# A nanobody against a DUF4240 domain-containing protein

The starting design was a 121-residue nanobody that sat against a partly helical face of a DUF4240 domain-containing protein, touching it with all three CDR loops. Every structure and every effect on binding described here was a computational prediction, not a measurement.

Target sequence: MKNIIYKILWSTIEDFVGLWEILWELNSLLPEKSHKENLESVRKILKYFLEQNLVTFYMNKWGNDELEGLSSNEAILFLKDEKYWNAPAINEMCIKIGNTEKGEKFYNEELVSDFI

Starting nanobody: QVQLQESGGGLVQAGGSLRLSCAASGTIDKSKVMGWYRQAPGKEREFVAAINYQGMPLYADSVKGRFTISRDNAKNTVYLQMNSLKPEDTAVYYCAVFTFWGGRIGEVDYWGQGTQVTVSS

In silico complex, binder last:
Amino acid sequence: MKNIIYKILWSTIEDFVGLWEILWELNSLLPEKSHKENLESVRKILKYFLEQNLVTFYMNKWGNDELEGLSSNEAILFLKDEKYWNAPAINEMCIKIGNTEKGEKFYNEELVSDFI
Amino acid sequence: QVQLQESGGGLVQAGGSLRLSCAASGTIDKSKVMGWYRQAPGKEREFVAAINYQGMPLYADSVKGRFTISRDNAKNTVYLQMNSLKPEDTAVYYCAVFTFWGGRIGEVDYWGQGTQVTVSS
């Protein structure tokens, strides 16, 4: 579990990553878990990251470089919306995730392992 | 050890189609993904498509809607159907087994030897 949390946080530091991409990665890593189980796990982890200000969510039109930052409260509501967990088509609205300075510090200092 | 053998490359006119195959020898962990990277002359190797054990695909933006990846777990084989080919798709295509985590080339466990795809105008 904490290795997975650490890998998800790294994905947000390396580059902007879509919600559907994080779910795809977890499904690939844990093929014995159901899609629903993995989705609920990713939702919990990302909710924690948002609450701790480790990541920022952005609204994005797929294929476009413009990113509109969301507040943590807005972002948490989007976690529940089933639409954003599917791969978007070109020009479809999607949610992308980027790091914060605090999130990068947590990763570099391995502080995430202390919570799980 | 896993060995990967690509086939199906060749010369095709723009707008045409090709189907690549990659057969794996040996056992591949279910948590690994199989997929394709490509390298055009003078460029770095780039991600094309991946498919996990469950059969769920992921595509690079440049090929989405034109390429289709599929997998036959019983044969340890992945396929890449390439439609609407463009001269920009000209590259050596490499089969790979990897843990897909951010798309980094350093996470690839095994590479194939590559198969040339050439798309003429």

Numbering is sequential along each chain and follows no antibody scheme. Binder V33, A50, L58 and F100 gathered around target W24. In CDR3, W101 lay against target K7, I8 and E25, and R104 formed a salt bridge with target E14. Each trial made substitutions in the best binder so far, called the baseline.

## The loops around target W24 and E14

In trial 1, the affinity of the L58→F + R104→G variant was estimated to be far below the baseline's. L58 in CDR2 had rested on target W24, and R104 in CDR3 had paired with target E14. The variant could not be placed reliably. Crowding by the phenyl ring or loss of the charge pair could have been responsible, and both substitutions were dropped.

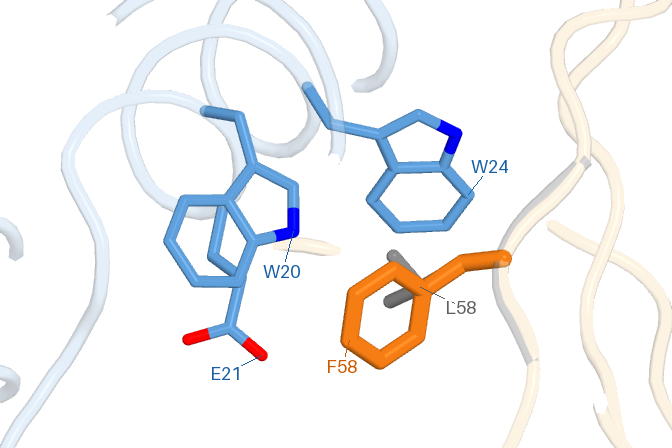
L58→F near target W20, E21 and W24, with the variant laid onto the earlier pose, the old side chain gray, the new one orange and target residues blue. These views use one predicted model apiece and draw its polar contacts as dashes; the text follows the consensus of the predictions, so the two can differ.

In trial 2, with S31→V + M56→H, predicted engagement of the target waned sharply. S31 in CDR1 had touched target L29, while M56 in CDR2 had met target N27 and hydrogen-bonded through its backbone to target W24. Valine adds branching, and histidine is stiffer and more polar than methionine, but no dependable pose emerged to show which mattered. The starting design remained the baseline.

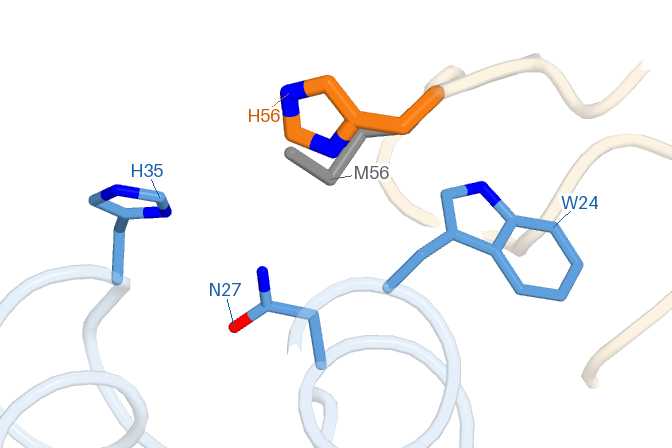
M56→H near target W24, N27 and H35, with the variant laid onto the earlier pose.

In trial 3, W101→Y + G102→R was predicted to gain affinity. In CDR3, Y101 only grazed the target, giving up the tryptophan's contacts with target K7 and I8. G102 had offered a backbone hydrogen bond to target E25, whereas R102 hydrogen-bonded to target S11, lay against V17 and E21, and formed a salt bridge with E14. Arginine plausibly suited this acidic patch, although the trial did not separate the two substitutions.

The whole binder also shifted. Its K30 reached target P31 and its Q54 reached target N27 and K33, while its A50 and N52 lost their holds on target W24 and S28, respectively. This variant became the baseline.

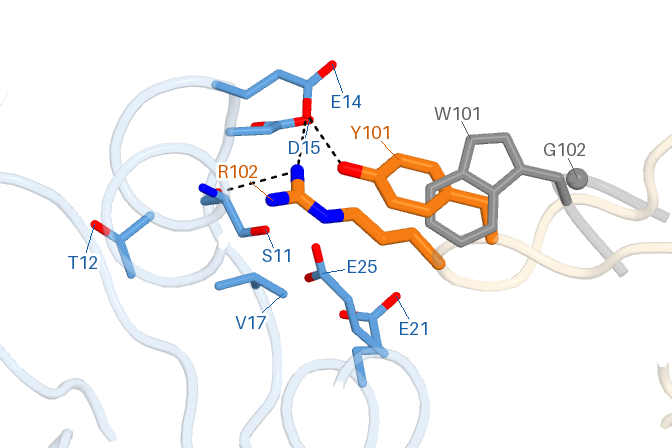
W101→Y + G102→R near target S11, E14, V17, E21 and E25, with the old binder laid onto the new pose.

In trial 4, the computed effect of F100→I on binding was flat. This CDR3 phenylalanine had touched target W20 and W24, and isoleucine kept only W24. Framework K64 meanwhile gained a hydrogen bond to the backbone of target P88. An aromatic ring seemed dispensable at position 100, but the baseline was left as it was.

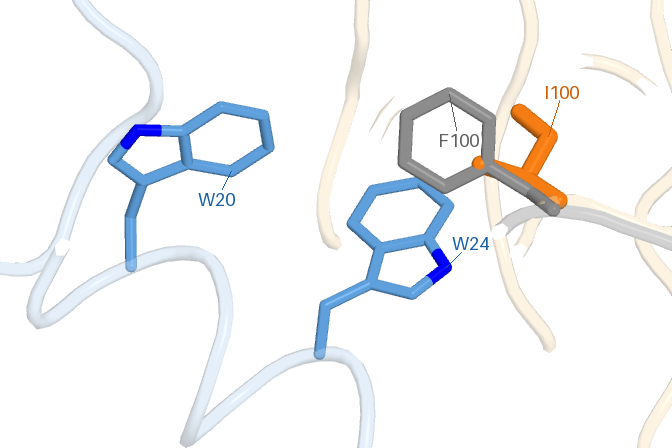
F100→I beside target W20 and W24.

In trial 5, V33→R + P57→L rendered the binder much less sticky in the prediction. V33 in CDR1 had sat against target W24, and P57 in CDR2 had only brushed target W24 and A87. The variant had no trustworthy pose and was discarded. A long arginine may not have fitted beside the tryptophan, though the leucine could also have contributed.

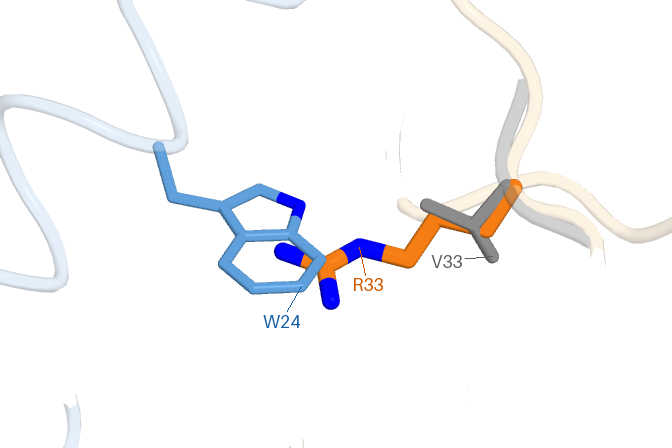
V33→R beside target W24, with the variant laid onto the earlier pose.

In trial 6, with N52→L + R102→L installed, the nanobody was expected to be an inferior binder. In CDR2, L52 kept the asparagine's contact with target W24 and added N27. In CDR3, L102 touched only target E21, losing the arginine's hydrogen bonds to S11 and salt bridge with E14. Losing those polar interactions seemed the likelier cause, though it was not isolated. Neither substitution was kept.

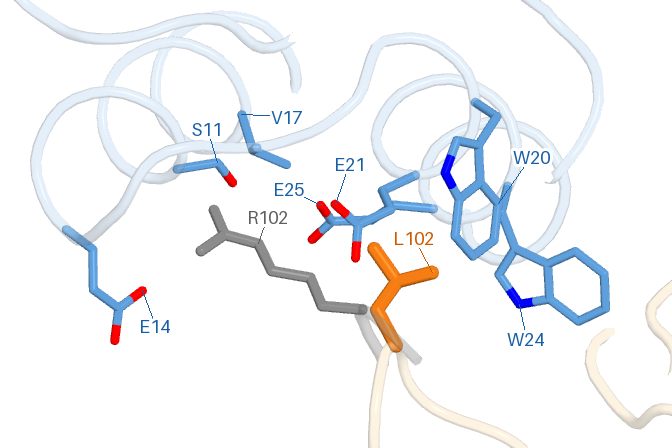
R102→L among target S11, E14, V17, W20, E21, W24 and E25.

## CDR1 and CDR2 along the target's W24 helix

In trial 7, the affinity of the P57→T variant was estimated to exceed the baseline's. Both residues at this CDR2 position merely skimmed target W24 and A87, so the contacts did not explain the gain. Replacing proline frees the backbone and restores an amide hydrogen, which might have helped the loop settle. T57 was carried forward with Y101 and R102.

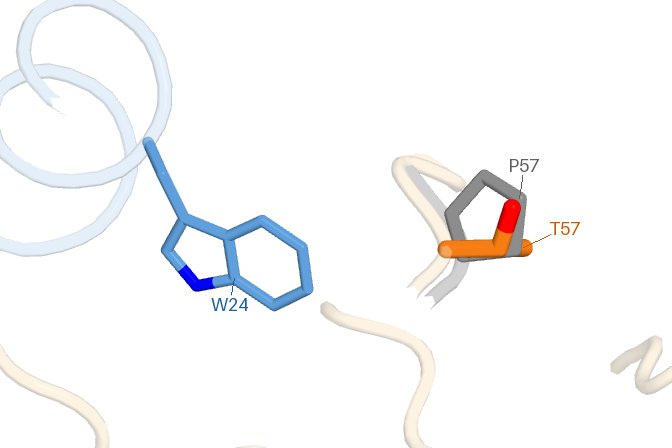
P57→T near target W24.

In trial 8, modelled engagement by the Q54→R variant fell steeply. Q54 in CDR2 had fitted against target N27 and H35 and hydrogen-bonded to the backbone of target P31 and K33. With arginine, the binder's position became uncertain. The compact, neutral amide probably matched this loop in a way that a longer, charged group could not, and Q54 stayed.

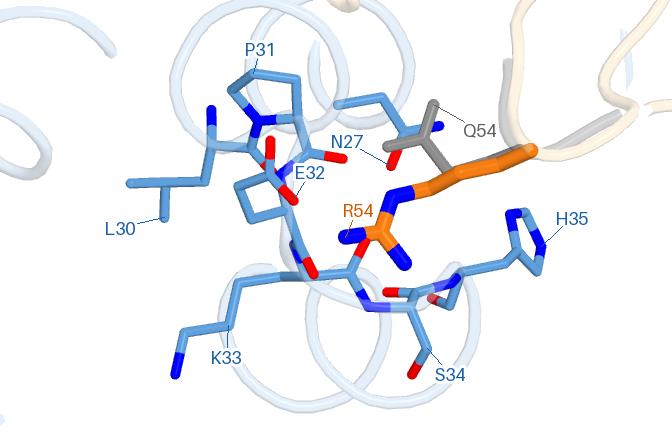
Q54→R near target N27, P31, K33 and H35, with the variant laid onto the earlier pose.

In trial 9, V33→L was predicted to lose a great deal of affinity. Leucine in CDR1 still touched target W24, as valine had, but binder M56 lost its contact with target W20. One extra carbon may have been enough to disturb the neighbouring packing, showing how a conservative substitution can be costly at the centre of an interface. The baseline kept valine.

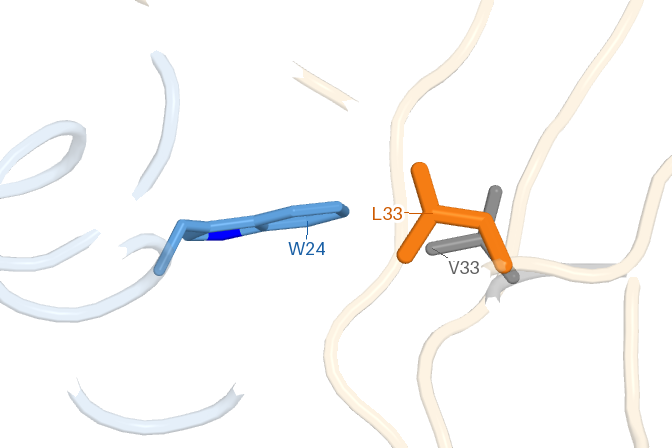
V33→L beside target W24.

In trial 10, the computed outcome of S31→L was strongly negative for binding. The small CDR1 serine had nestled against target S28, and the leucine variant found no convincing placement. Together with the valine in trial 2, this suggested limited room for a larger hydrophobic group here. Serine was retained.

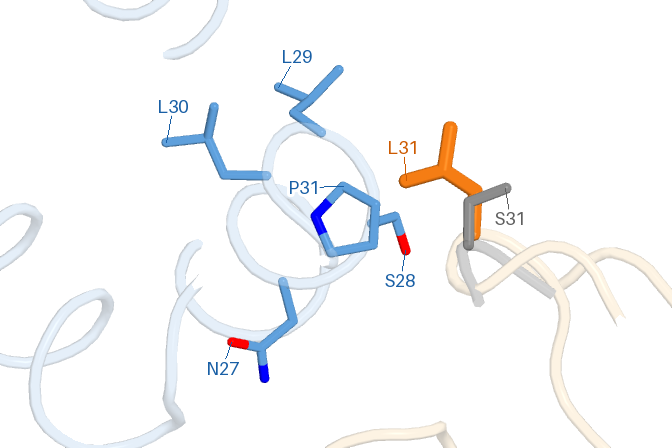
S31→L near target N27, S28, L29, L30 and P31, with the variant laid onto the earlier pose.

## CDR3 and CDR2 from target E14 to W24

In trial 11, T57→P + R102→G made the modelled binder far less sticky. These reversions restored the CDR2 proline and removed the CDR3 arginine's salt bridge with target E14 and contact with V17. No reliable pose remained, and the variant was set aside. It differed from the trial 3 design only at position 102, which suggested that the arginine had helped hold that design in place.

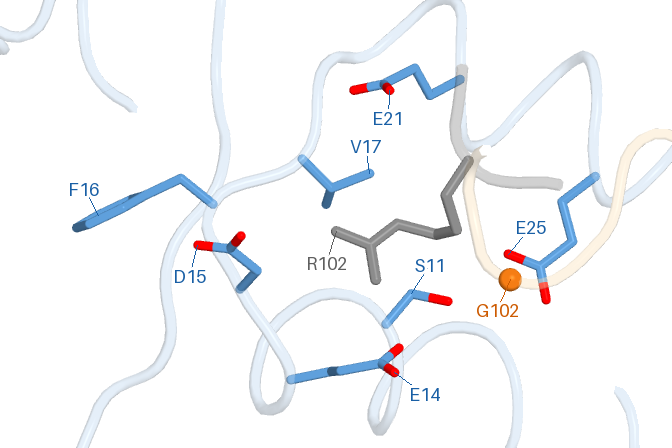
R102→G near target S11, E14, D15, F16 and V17, with the variant laid onto the earlier pose.

In trial 12, with Y101→W installed, the nanobody was expected to be a much poorer binder. In this baseline the CDR3 tyrosine hydrogen-bonded to target E14. Tryptophan made only glancing contact with target E14 and E25, and binder M56 again lost target W20. Tyrosine thus mattered in its own right, perhaps through its hydroxyl or its smaller ring, and it stayed.

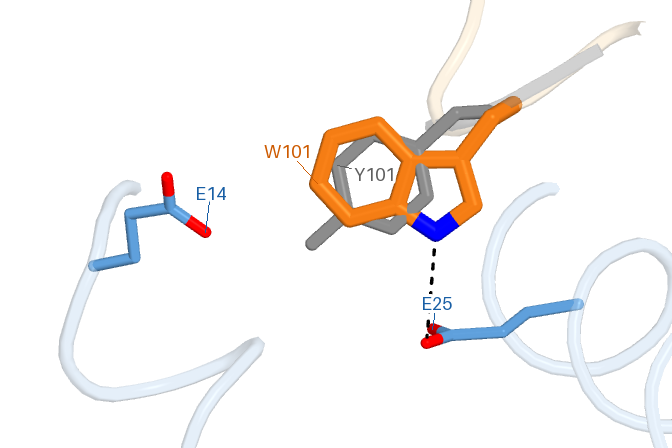
Y101→W near target E14 and E25.

In trial 13, the affinity of L58→P + G103→P was estimated to be far lower than the baseline's. L58 in CDR2 had covered target W20 and W24, while G103 in CDR3 had lightly touched target W20 and E21. The variant could not be positioned with confidence and was dropped. Either proline could have distorted its loop, and losing the leucine probably removed useful packing.

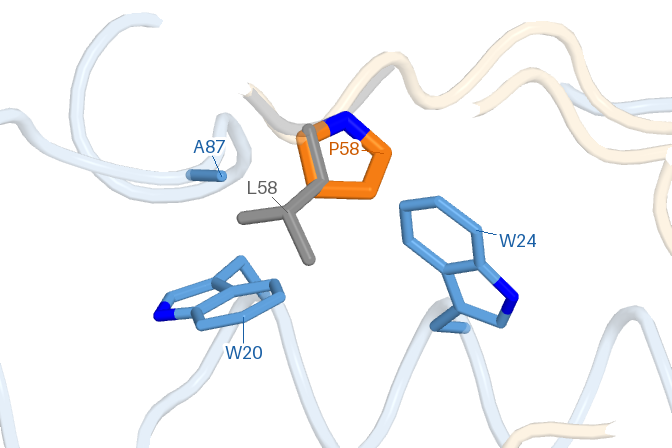
L58→P near target W20, W24 and A87, with the variant laid onto the earlier pose.

## Target W24 and its polar surroundings

In trial 14, with V33→D + F100→I, predicted engagement intensified. D33 in CDR1 kept valine's contact with target W24 and added a hydrogen bond to it, plausibly because a carboxylate can accept one from the indole NH. In CDR3, I100 held target W24 but gave up W20, and R102 gained a hydrogen bond to the backbone of target D15. The flat result in trial 4 pointed toward aspartate as the source of the gain, but aspartate was never tested alone. Both substitutions entered the baseline.

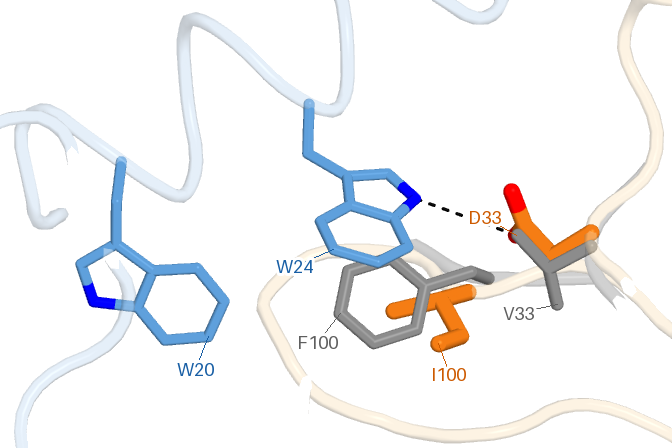
V33→D + F100→I beside target W20 and W24.

In trial 15, S31→A + T99→R was predicted to keep about the same affinity. Alanine in CDR1 retained the serine's contact with target S28 but lost P31. T99 in CDR3 had made no consistent contact, whereas R99 formed a salt bridge with target E25, which binder Y101 now also touched. A gain and a loss might have cancelled, and the pair was not adopted.

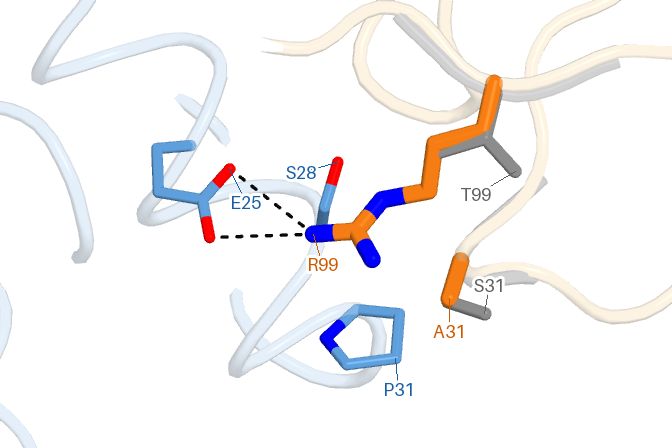
S31→A + T99→R near target E25, S28 and P31.

In trial 16, T99→R alone had an essentially flat computed effect. The salt bridge with target E25 reappeared, as did the contact from binder Y101, so both substitutions in trial 15 looked roughly neutral. The cost of stripping water from the two charges may have offset their attraction. The baseline kept T99.

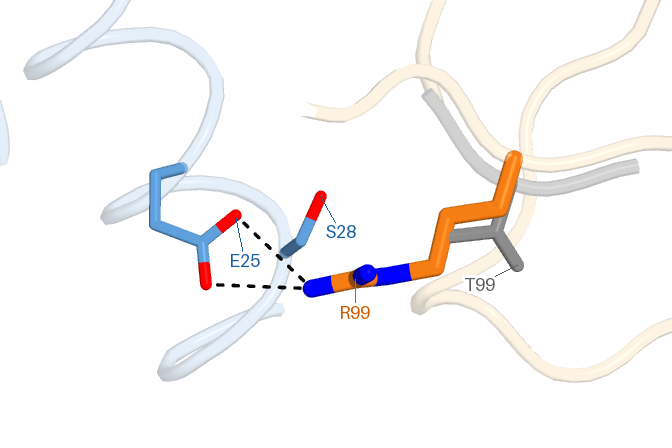
T99→R near target E25 and S28.

In trial 17, A50→N + R102→Y left the binder far less sticky in the prediction. A50 in CDR2 had scarcely reached target W24, while R102 in CDR3 had paired with target E14 and hydrogen-bonded to the backbone of S11, D15 and F16. The variant gave no dependable pose and was rejected. A neutral tyrosine was unlikely to reproduce that network, though asparagine may also have crowded the target tryptophan.

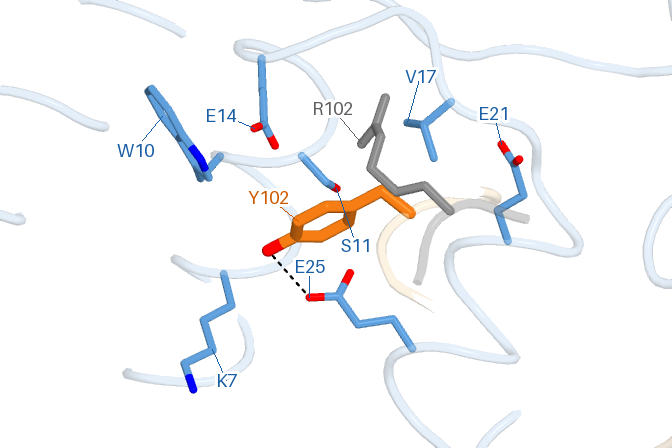
R102→Y near target S11, E14, V17 and E21, with the variant laid onto the earlier pose.

## The whole interface

The best design came from trial 14 and carried V33→D + P57→T + F100→I + W101→Y + G102→R. It was predicted to bind far better than the start, with a confidently modelled interface.

Final nanobody: QVQLQESGGGLVQAGGSLRLSCAASGTIDKSKDMGWYRQAPGKEREFVAAINYQGMTLYADSVKGRFTISRDNAKNTVYLQMNSLKPEDTAVYYCAVFTIYRGRIGEVDYWGQGTQVTVSS

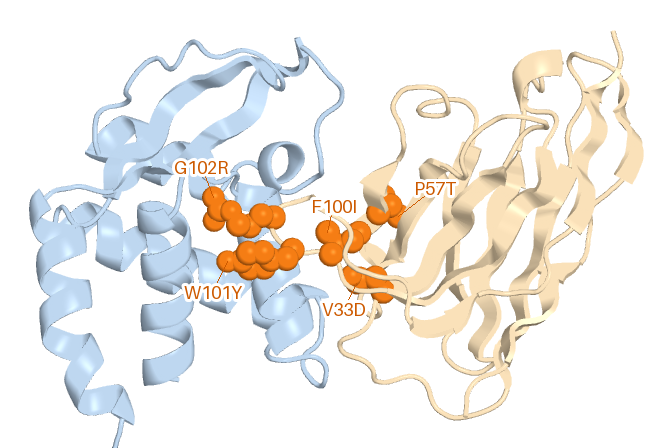
The final complex, with the target pale blue, the binder pale orange and side chains that differ from the start shown as orange spheres.

The predictions favored a close fit around target W24, with hydrophobic packing from binder M56, L58 and I100 and contact from N52. Position 100 accepted phenylalanine or isoleucine. Position 33 appeared to need a short side chain, and a hydrogen-bonding aspartate, paired with I100, did best. Nearby, threonine was preferred to proline at position 57.

Around that core, they favored specific polar partners: tyrosine at binder position 101 and arginine at 102 for target E14 and the adjacent backbone, and glutamine at 54 for the target loop around P31 and K33. Binder K30, D61 and K64 made further contacts but were never varied. Position 31 tolerated serine or alanine, and an added salt bridge from position 99 brought no clear benefit.

The predictions argued against leucine at binder position 31 or 33, arginine at 54 and tryptophan at 101. Every variant that replaced L58 or R102 also fared worse, though always alongside a second substitution. Overall, they favored a binder that enclosed target W24 without crowding it and met the acidic patch with hydrogen bonds and a well-placed positive charge.